Researcher: The target is an MmcQ/YjbR family DNA-binding protein from Trichococcus: MEELHTVRNRLIALCQEHAHVIEDYPFGDSEWTVMRHEGNRKTFAYIYERNGEIWLNVKNTPERNDYLRETIPEIMPAYHMNKTHWITLRLVSEELYPIADRIITESYRLTQTKPRKKALARQKEEEL

The starting nanobody, numbered sequentially along its chain, is: QVQLQESGGGLVQAGGSLRLSCAASGNSVSEFMVGWYRQAPGKEREFVAGIAGVLTNYADSVKGRFTISRDNAKNTVYLQMNSLKPEDTAVYYCAAEHKEEARKYWGQGTQVTVSS

In silico complex, binder last:
């Protein structure tokens, strides 16, 4: 039975719905999946097995993370990461995939490079 | 940003033990996923063991014999190698990859030689 494998693959697919995504394996195995932006190579999702479950770590603002942890029982502070900006979702039921999709999307957007904004800020610094 | 220095390699008889250390300076090892890799002569570098927080992973060839651990107070990652075999002979490298950004740092390696 590949139930954990199926959950993991569905989360990877949700990540891959976004443009320019890299699926990476820092330890050279399939148990610790890191989803990164191709351009800036920043990580927006980690997908891994823990305690017989599939866990998803994503990034967000401290205020959004506080709200998510307070309202969704399966969400907890990120295990062994920067706890201020990272949370963990335990994928323990089918009902959680819409939540996973939402928080993956938020993490993707938060971590992607915004060239227009960066270029404008750099231009302002050079004019001073 | 982080400098890694391996130590603890040497010559040991088959069945023996060694403990490798990967001392970090510059940044806390807690900011990184840290791994041990090895390269034998004429072979490609291969993954041995990794640690990210309390999460650990091992290559099949070393499971049950090697243990990776981290001491944040000493800013050091360890690889305890037990029941060593001649096929474990290699240069062992420590690598640290930043958890939030794709930045990877390597040490210079330490030689482990297992004689029969």
């Amino acid at each position: 039975m590949e139930e954990l494998h199926t959950v993991r693959n569905r989360l990877i697919a949700l990540c891959q719905e976004h443009a320019h995504v890299i699926e990476d394996y820092p330890f050279g195995d399939s148990e610790w999946t890191v989803m990164r932006h191709e351009g800036n190579r920043k990580t927006f999702a980690y997908i891994y097995e823990r305690n017989g479950e599939i866990w998803l770590n994503v990034k967000n603002t401290p205020e959004r993370n506080d709200y998510l942890r307070e309202t969704i029982p399966e969400i907890m502070p990120a295990y062994h990461m920067n706890k201020t900006h990272w949370i963990t979702l335990r994928l323990v039921s089918e009902e959680l995939y819409p939540i996973a999709d939402r928080i993956i999307t938020e993490s993707y957007r938060l971590t992607q490079t915004k060239p227009r904004k960066k270029a404008l800020a750099r231009q302002k610094e050079e004019e001073l | 940003q982080v400098q890694l220095q391996e130590s603890g390699g040497g010559l040991v008889q088959a069945g023996g033990s060694l403990r490798l250390s990967c001392a970090a300076s510059g940044n806390s090892v807690s900011e990184f996923m840290v791994g041990w890799y090895r390269q034998a002569p004429g072979k490609e570098r291969e993954f041995v063991a990794g640690i990210a927080g309390v999460l650990t992973n091992y290559a099949d060839s070393v499971k049950g014999r090697f243990t990776i651990s981290r001491d944040n107070a000493k800013n050091t990652v360890y690889l305890q190698m037990n029941s060593l075999k001649p096929e474990d002979t290699a240069v062992y490298y420590c690598a640290a990859e930043h958890k939030e950004e794709a930045r990877k740092y390597w040490g210079q390696g330490t030689q482990v030689t297992v004689s029969s």

Modeller: All structures and binding effects here are computed predictions, not experimental findings.

Researcher: What happens with Leu55Arg in CDR2, plus Glu97Asn and Glu100Ile in CDR3?

Modeller: Predicted affinity is lower. The mutant gains a positive charge and loses two negative ones, but neither it nor the starting design has a reliable placement on the target, so contacts cannot explain the drop.

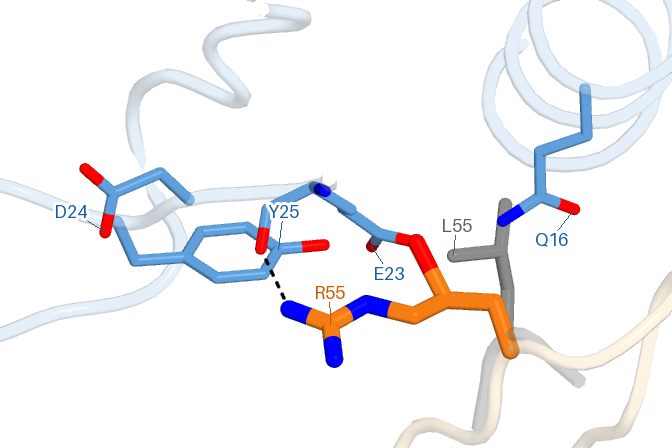
Leu55Arg near the target's Glu23, Asp24 and Tyr25, with the old binder overlaid on the new pose, the old side chain gray, the new one orange and target residues blue. Throughout, dashed lines are the polar contacts of just the one model drawn; a bond that most other predictions lack is treated as absent in the text.

Researcher: And Gly50Ser, Gly53Leu and Leu55Glu, all in CDR2?

Modeller: These are expected to reduce affinity. Replacing two glycines adds bulk and restricts the backbone, which might disturb the loop, though the binding mode remains unresolved.

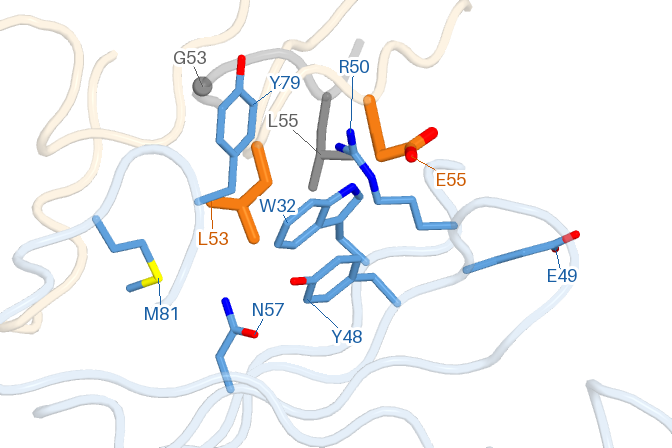
Leu55Glu and Gly53Leu, shown with the target's Trp32, Tyr48, Arg50 and Tyr79.

Researcher: What about Val54Asp in CDR2, with Lys99Leu and Glu101Tyr in CDR3?

Modeller: Predicted affinity is about the same, although a pose now emerges. The binder's Leu99 rests against the target's His80 and Met81 and hydrogen-bonds through its backbone to Tyr46. Its Tyr101 lies against target Lys42, while its Asp54 only grazes target Arg50, Tyr79 and His80. The starting design remains the incumbent.

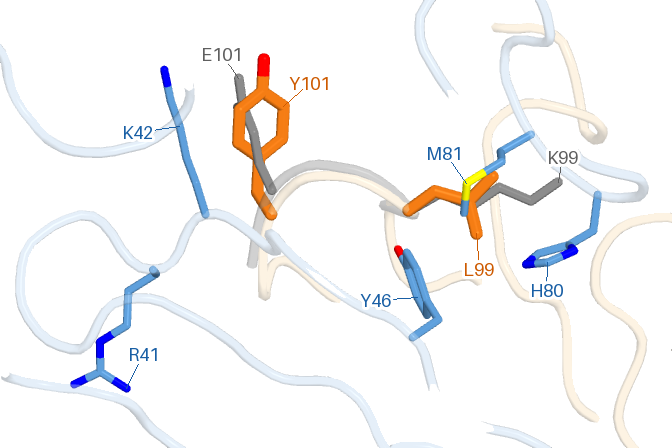
Lys99Leu and Glu101Tyr, with the target's Lys42, Tyr46, His80 and Met81.

Researcher: How does Gly50Asn with Gly53Phe fare?

Modeller: The pair is expected to lower affinity, and there is no dependable pose to interpret. This is another loss with both CDR2 glycines replaced, hinting that at least one needs to stay small or flexible.

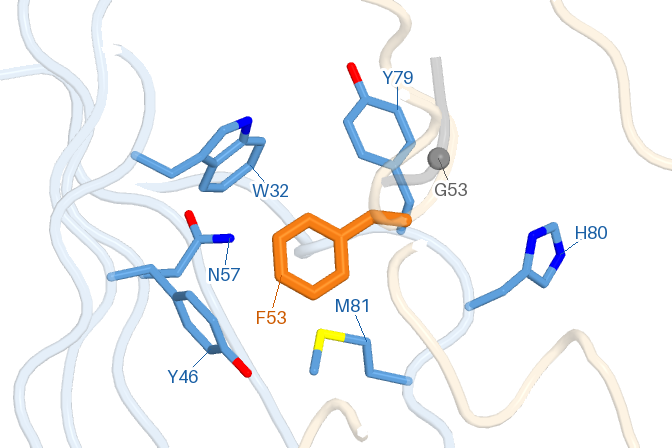
Gly53Phe beside the target's Trp32, Tyr46, Tyr79 and His80.

Researcher: Suppose we combine Val34Ile in CDR1 with Gly53Ile and Glu100Gln?

Modeller: Predicted affinity falls. Isoleucine constrains a formerly flexible position, and glutamine keeps glutamate's shape without its charge. Either could matter, but the placement is too uncertain to say.

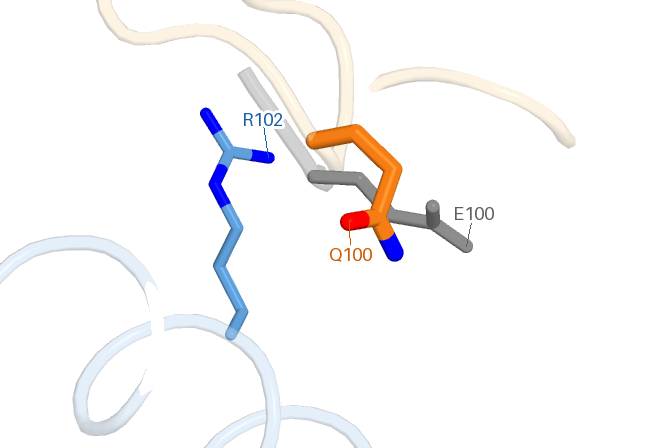
Glu100Gln near the target's Arg102, with the old binder overlaid on the new pose.

Researcher: What do Val54Tyr, Glu97Leu and Ala102Pro do?

Modeller: They are expected to reduce affinity relative to the start. CDR3 loses an acid and gains a rigid proline, while CDR2 gains an aromatic ring. No trustworthy contacts emerge to account for the result.

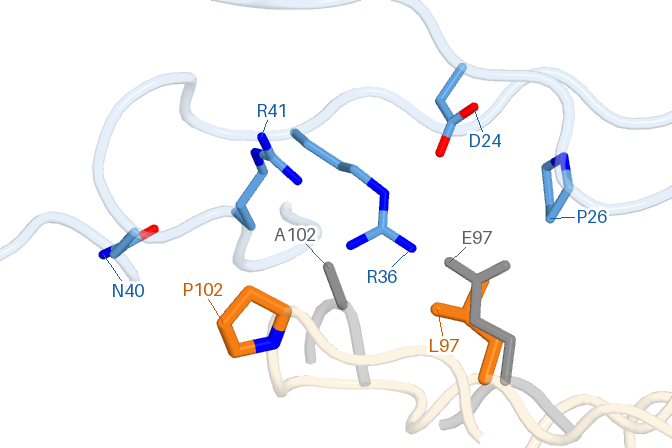
Ala102Pro and Glu97Leu, with the target's Pro26, Arg36 and Arg41.

Researcher: And Ala52Pro and Asn57Leu in CDR2, with Ala102Ser in CDR3?

Modeller: Predicted affinity is higher, and this becomes the incumbent. The previously unplaced binder now has a defined pose. Its Pro52 nestles against the target's Phe27 and Trp32, and its Leu57 also meets that phenylalanine. Its Ser102 leans on target Arg41 and hydrogen-bonds to it. Nonpolar side chains suit the aromatic patch and a hydroxyl suits the arginine, though the credit cannot be divided among the three.

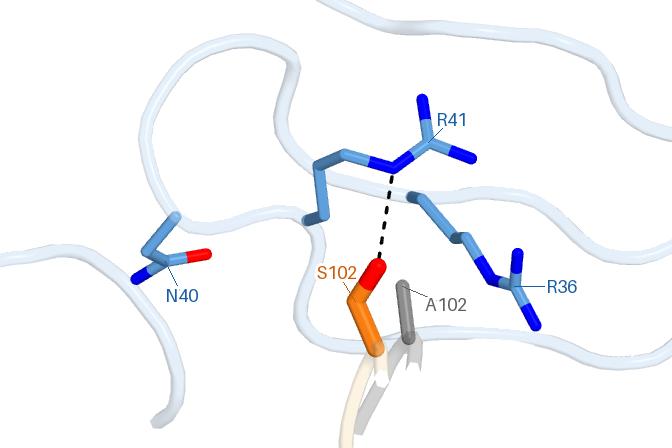
Ala102Ser with the target's Arg36, Asn40 and Arg41.

Researcher: On that background, what about Gly50Val, Leu55Tyr and Ser102Arg?

Modeller: Predicted affinity is much lower, and the pose becomes unreliable. In the incumbent, Gly50 brushes the target's Phe27, Leu55 sits on its Trp32, and Ser102 bonds to its Arg41. The larger CDR2 side chains may crowd the aromatic patch, and the new arginine would face a like charge.

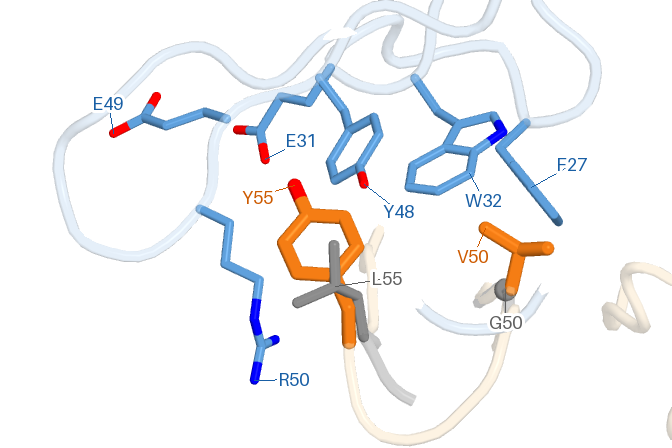
Leu55Tyr and Gly50Val overlaid on the earlier pose, near the target's Phe27, Trp32 and Tyr48.

Researcher: How about Val54Ser, Ala59Tyr and Lys99Thr?

Modeller: Expected affinity hardly changes, so the incumbent stays. The binder's Val54 lies against target Tyr79, whereas serine only skims that residue and target Arg50. Binder position 59, in CDR2, makes no lasting contact either way. Threonine at 99 still touches the target's Met81 but loses lysine's hydrogen bonds with Tyr46 and His80. The contacts don't explain why those losses cost so little.

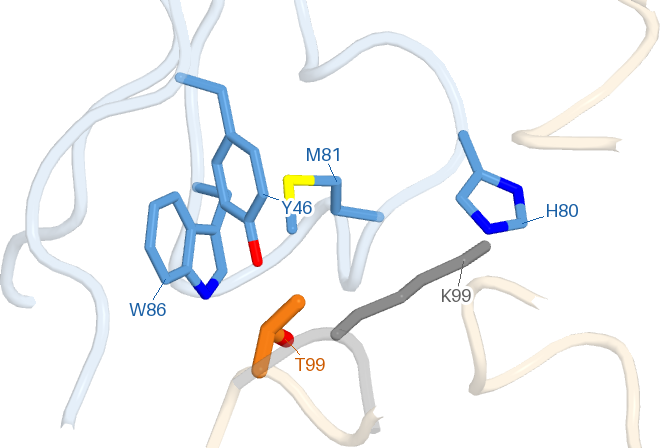
Lys99Thr with the target's Tyr46, His80 and Met81.

Researcher: What is predicted for Pro52Leu with Glu100Phe?

Modeller: A large reduction in affinity, with no settled pose. The incumbent's Glu100 forms a salt bridge with target Lys59, and both touches and hydrogen-bonds to target Trp86. Phenylalanine's side chain can make neither polar interaction. Leucine also gives up proline's compact, rigid ring against the target's Phe27 and Trp32, so either mutation could be responsible.

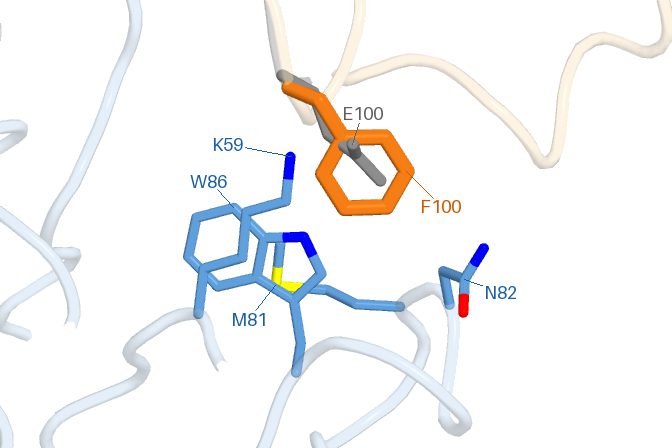
Glu100Phe among the target's Lys59, Asn82 and Trp86.

Researcher: And Gly35Val in CDR1, with Leu57Trp and Tyr58His in CDR2?

Modeller: These are expected to reduce affinity sharply, and the placement is again uncertain. The binder's Gly35 just reaches target Phe27 and its Leu57 rests on that ring, so enlarging both may leave too little room. Its Tyr58 has no persistent target contact to lose.

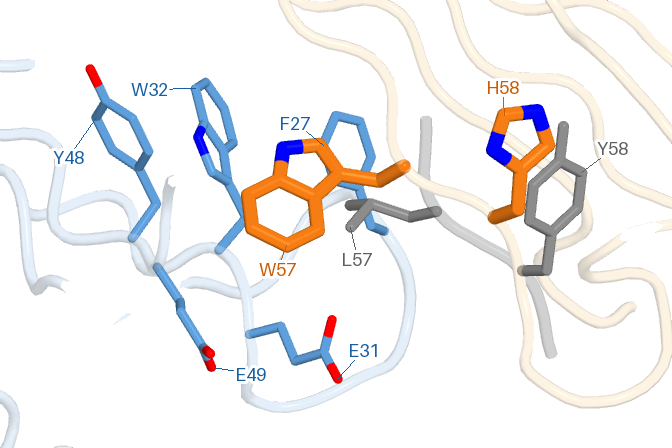
Leu57Trp and Tyr58His near the target's Phe27, Glu31 and Trp32.

Researcher: What happens with Gly35Asn, Leu55Ile and Lys99Gln?

Modeller: Predicted affinity is lower, with no pose firm enough to read. Asparagine adds polar bulk near the target's Phe27, isoleucine reshapes the side chain that meets its Trp32, and glutamine removes a charge beside its Met81. Their effects cannot be separated here.

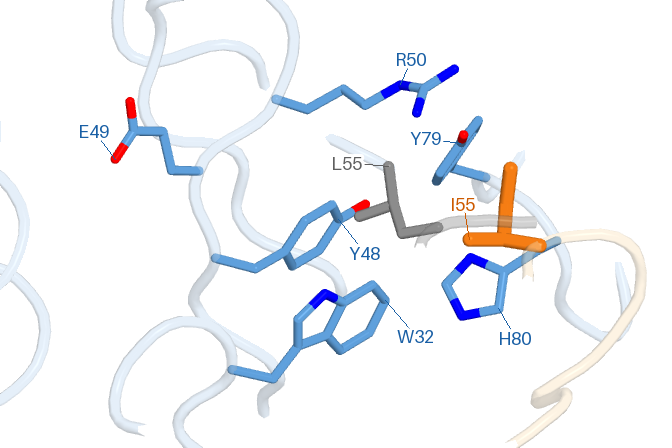
Leu55Ile with the target's Trp32, Tyr48, Arg50 and Tyr79.

Researcher: And Lys99Gln with Glu31Leu and Leu55Val instead?

Modeller: Predicted affinity is essentially level, leaving the incumbent in place. The binder's Gln99 keeps lysine's hydrogen bonds with target Tyr46 and His80 and its contact with Met81, so the charge looks dispensable. Its Val55 touches target Tyr48 and Arg50 as well as Trp32, while its CDR1 position 31 stays out of steady contact. Tolerance of glutamine and a branched residue here points suspicion at Gly35Asn in the previous mutant.

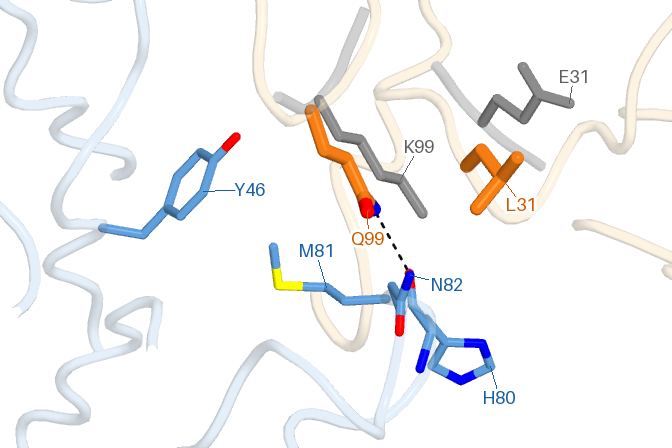
Lys99Gln and Glu31Leu, shown with the target's Tyr46, His80 and Met81.

Researcher: What about the neighbouring pair Val54Gln and Leu55Met?

Modeller: They are expected to enhance affinity, and both are carried forward. The binder's Met55 keeps leucine's contact with target Trp32 and extends to Arg50 and Tyr79. Its Gln54 trades valine's packing against that tyrosine for a backbone hydrogen bond, and its Pro52 and Met55 gain backbone bonds to the same residue. Flexible, unbranched side chains may let CDR2 settle closer, although neither mutation is tested alone.

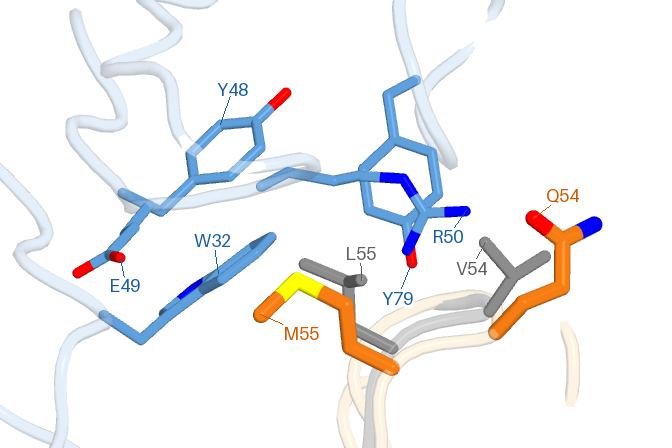
Leu55Met and Val54Gln with the target's Trp32, Arg50 and Tyr79.

Researcher: From there, how do Gln54Arg and Glu100Ser fare?

Modeller: Predicted affinity drops steeply, and the binding mode becomes doubtful. The incumbent's Glu100 pairs with target Lys59, bonds to and rests on Trp86, and links backbone to backbone with Thr43. Serine is uncharged and probably too short to replace the side-chain interactions. Arginine at 54, where glutamine's backbone bonds to target Tyr79, might also be repelled by the target's nearby Arg50.

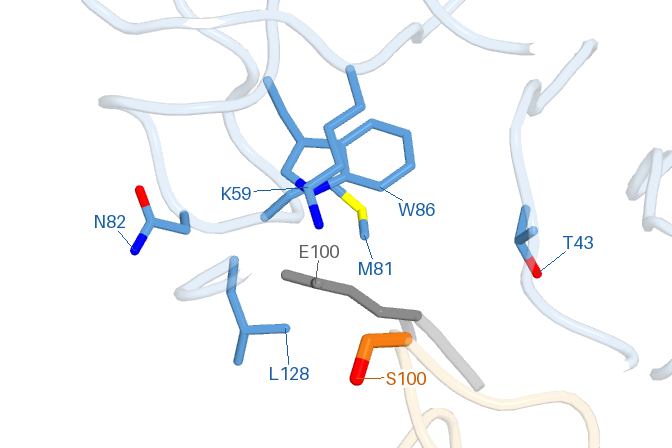
Glu100Ser with the target's Thr43, Lys59, Asn82 and Trp86.

Researcher: And Met55Val, Glu97Phe and Ser102Ala?

Modeller: This mutant's predicted affinity is far lower, and it cannot be placed reliably. Phenylalanine removes the salt bridge from the binder's Glu97 to target Arg36, and alanine removes the hydroxyl that bonds to target Arg41. Valine may not span the target's Trp32, Arg50 and Tyr79 as methionine does. It was tolerated in an earlier background, however, so I suspect the CDR3 mutations more.

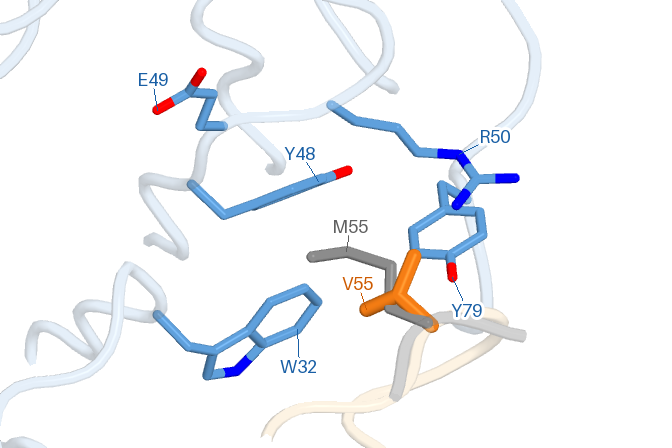
Met55Val overlaid on the earlier pose, beside the target's Trp32, Arg50 and Tyr79.

Researcher: What do Val29Ile and Val34Arg in CDR1 do with Glu101Asp?

Modeller: They are expected to enhance affinity greatly, giving a new incumbent, yet their own contacts explain little. Binder position 29 has no stable contact before or after, and position 34 still only brushes target Phe27. Asp101 grazes target Lys42 as well as the Arg41 that glutamate reached. Elsewhere, the binder's Leu57 gains contact with target Trp32 as its Met33 loses it. Its Lys99 adds a backbone hydrogen bond to target Thr43, and its Glu100 adds a hydrogen bond to target Asn82. The benefit may come indirectly, through loop shape.

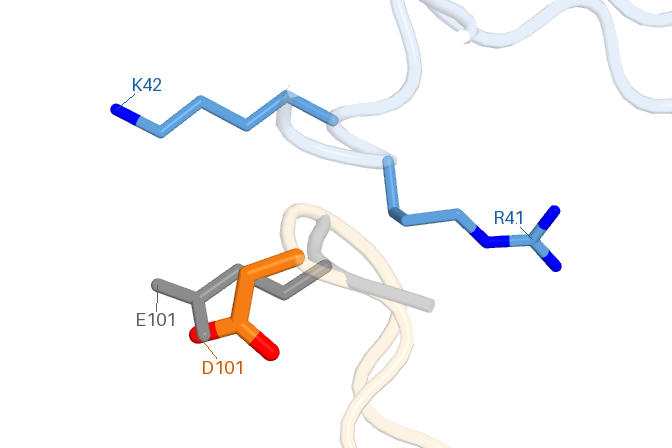
Glu101Asp beside the target's Arg41 and Lys42.

Researcher: Which design is best overall?

Modeller: That last mutant, with a confidently modelled interface and predicted affinity far above the start. It carries Val29Ile, Val34Arg, Ala52Pro, Val54Gln, Leu55Met, Asn57Leu, Glu101Asp and Ala102Ser.

Its sequence is: QVQLQESGGGLVQAGGSLRLSCAASGNSISEFMRGWYRQAPGKEREFVAGIPGQMTLYADSVKGRFTISRDNAKNTVYLQMNSLKPEDTAVYYCAAEHKEDSRKYWGQGTQVTVSS

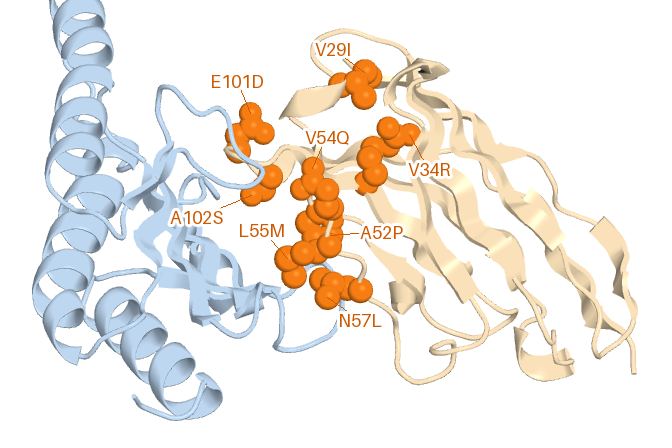
The whole final complex, with the target pale blue, the binder pale orange and side chains that differ from the start as orange spheres.

Researcher: So what does this target want from a binder?

Modeller: The predictions favor nonpolar side chains of moderate size over the target's Phe27 and Trp32, supplied by the binder's Pro52, Met55 and Leu57. Its Met33 and framework Phe47 also cover Phe27, and its framework Tyr37 bonds to the backbone of target Pro26. The CDR2 backbone from 52 to 55 hydrogen-bonds to the target's Tyr79 and His80.

For CDR3, they favor acids and a small hydroxyl facing the target's basic residues: binder Glu97 with target Arg36, binder Glu100 with target Lys59, Asn82 and Trp86, and binder Ser102 with target Arg36 and Arg41. Binder position 99 is more forgiving, since lysine, glutamine, threonine and leucine all reach target Met81.

The mutations to avoid are those that enlarge the binder's glycines at 35, 50 and 53, remove its acids at 97 and 100, put large aromatics at 55 or 57, or place arginine at 54 or 102. Each appears only in mutants with lower predicted affinity, but always alongside other mutations, so these cautions remain inferences.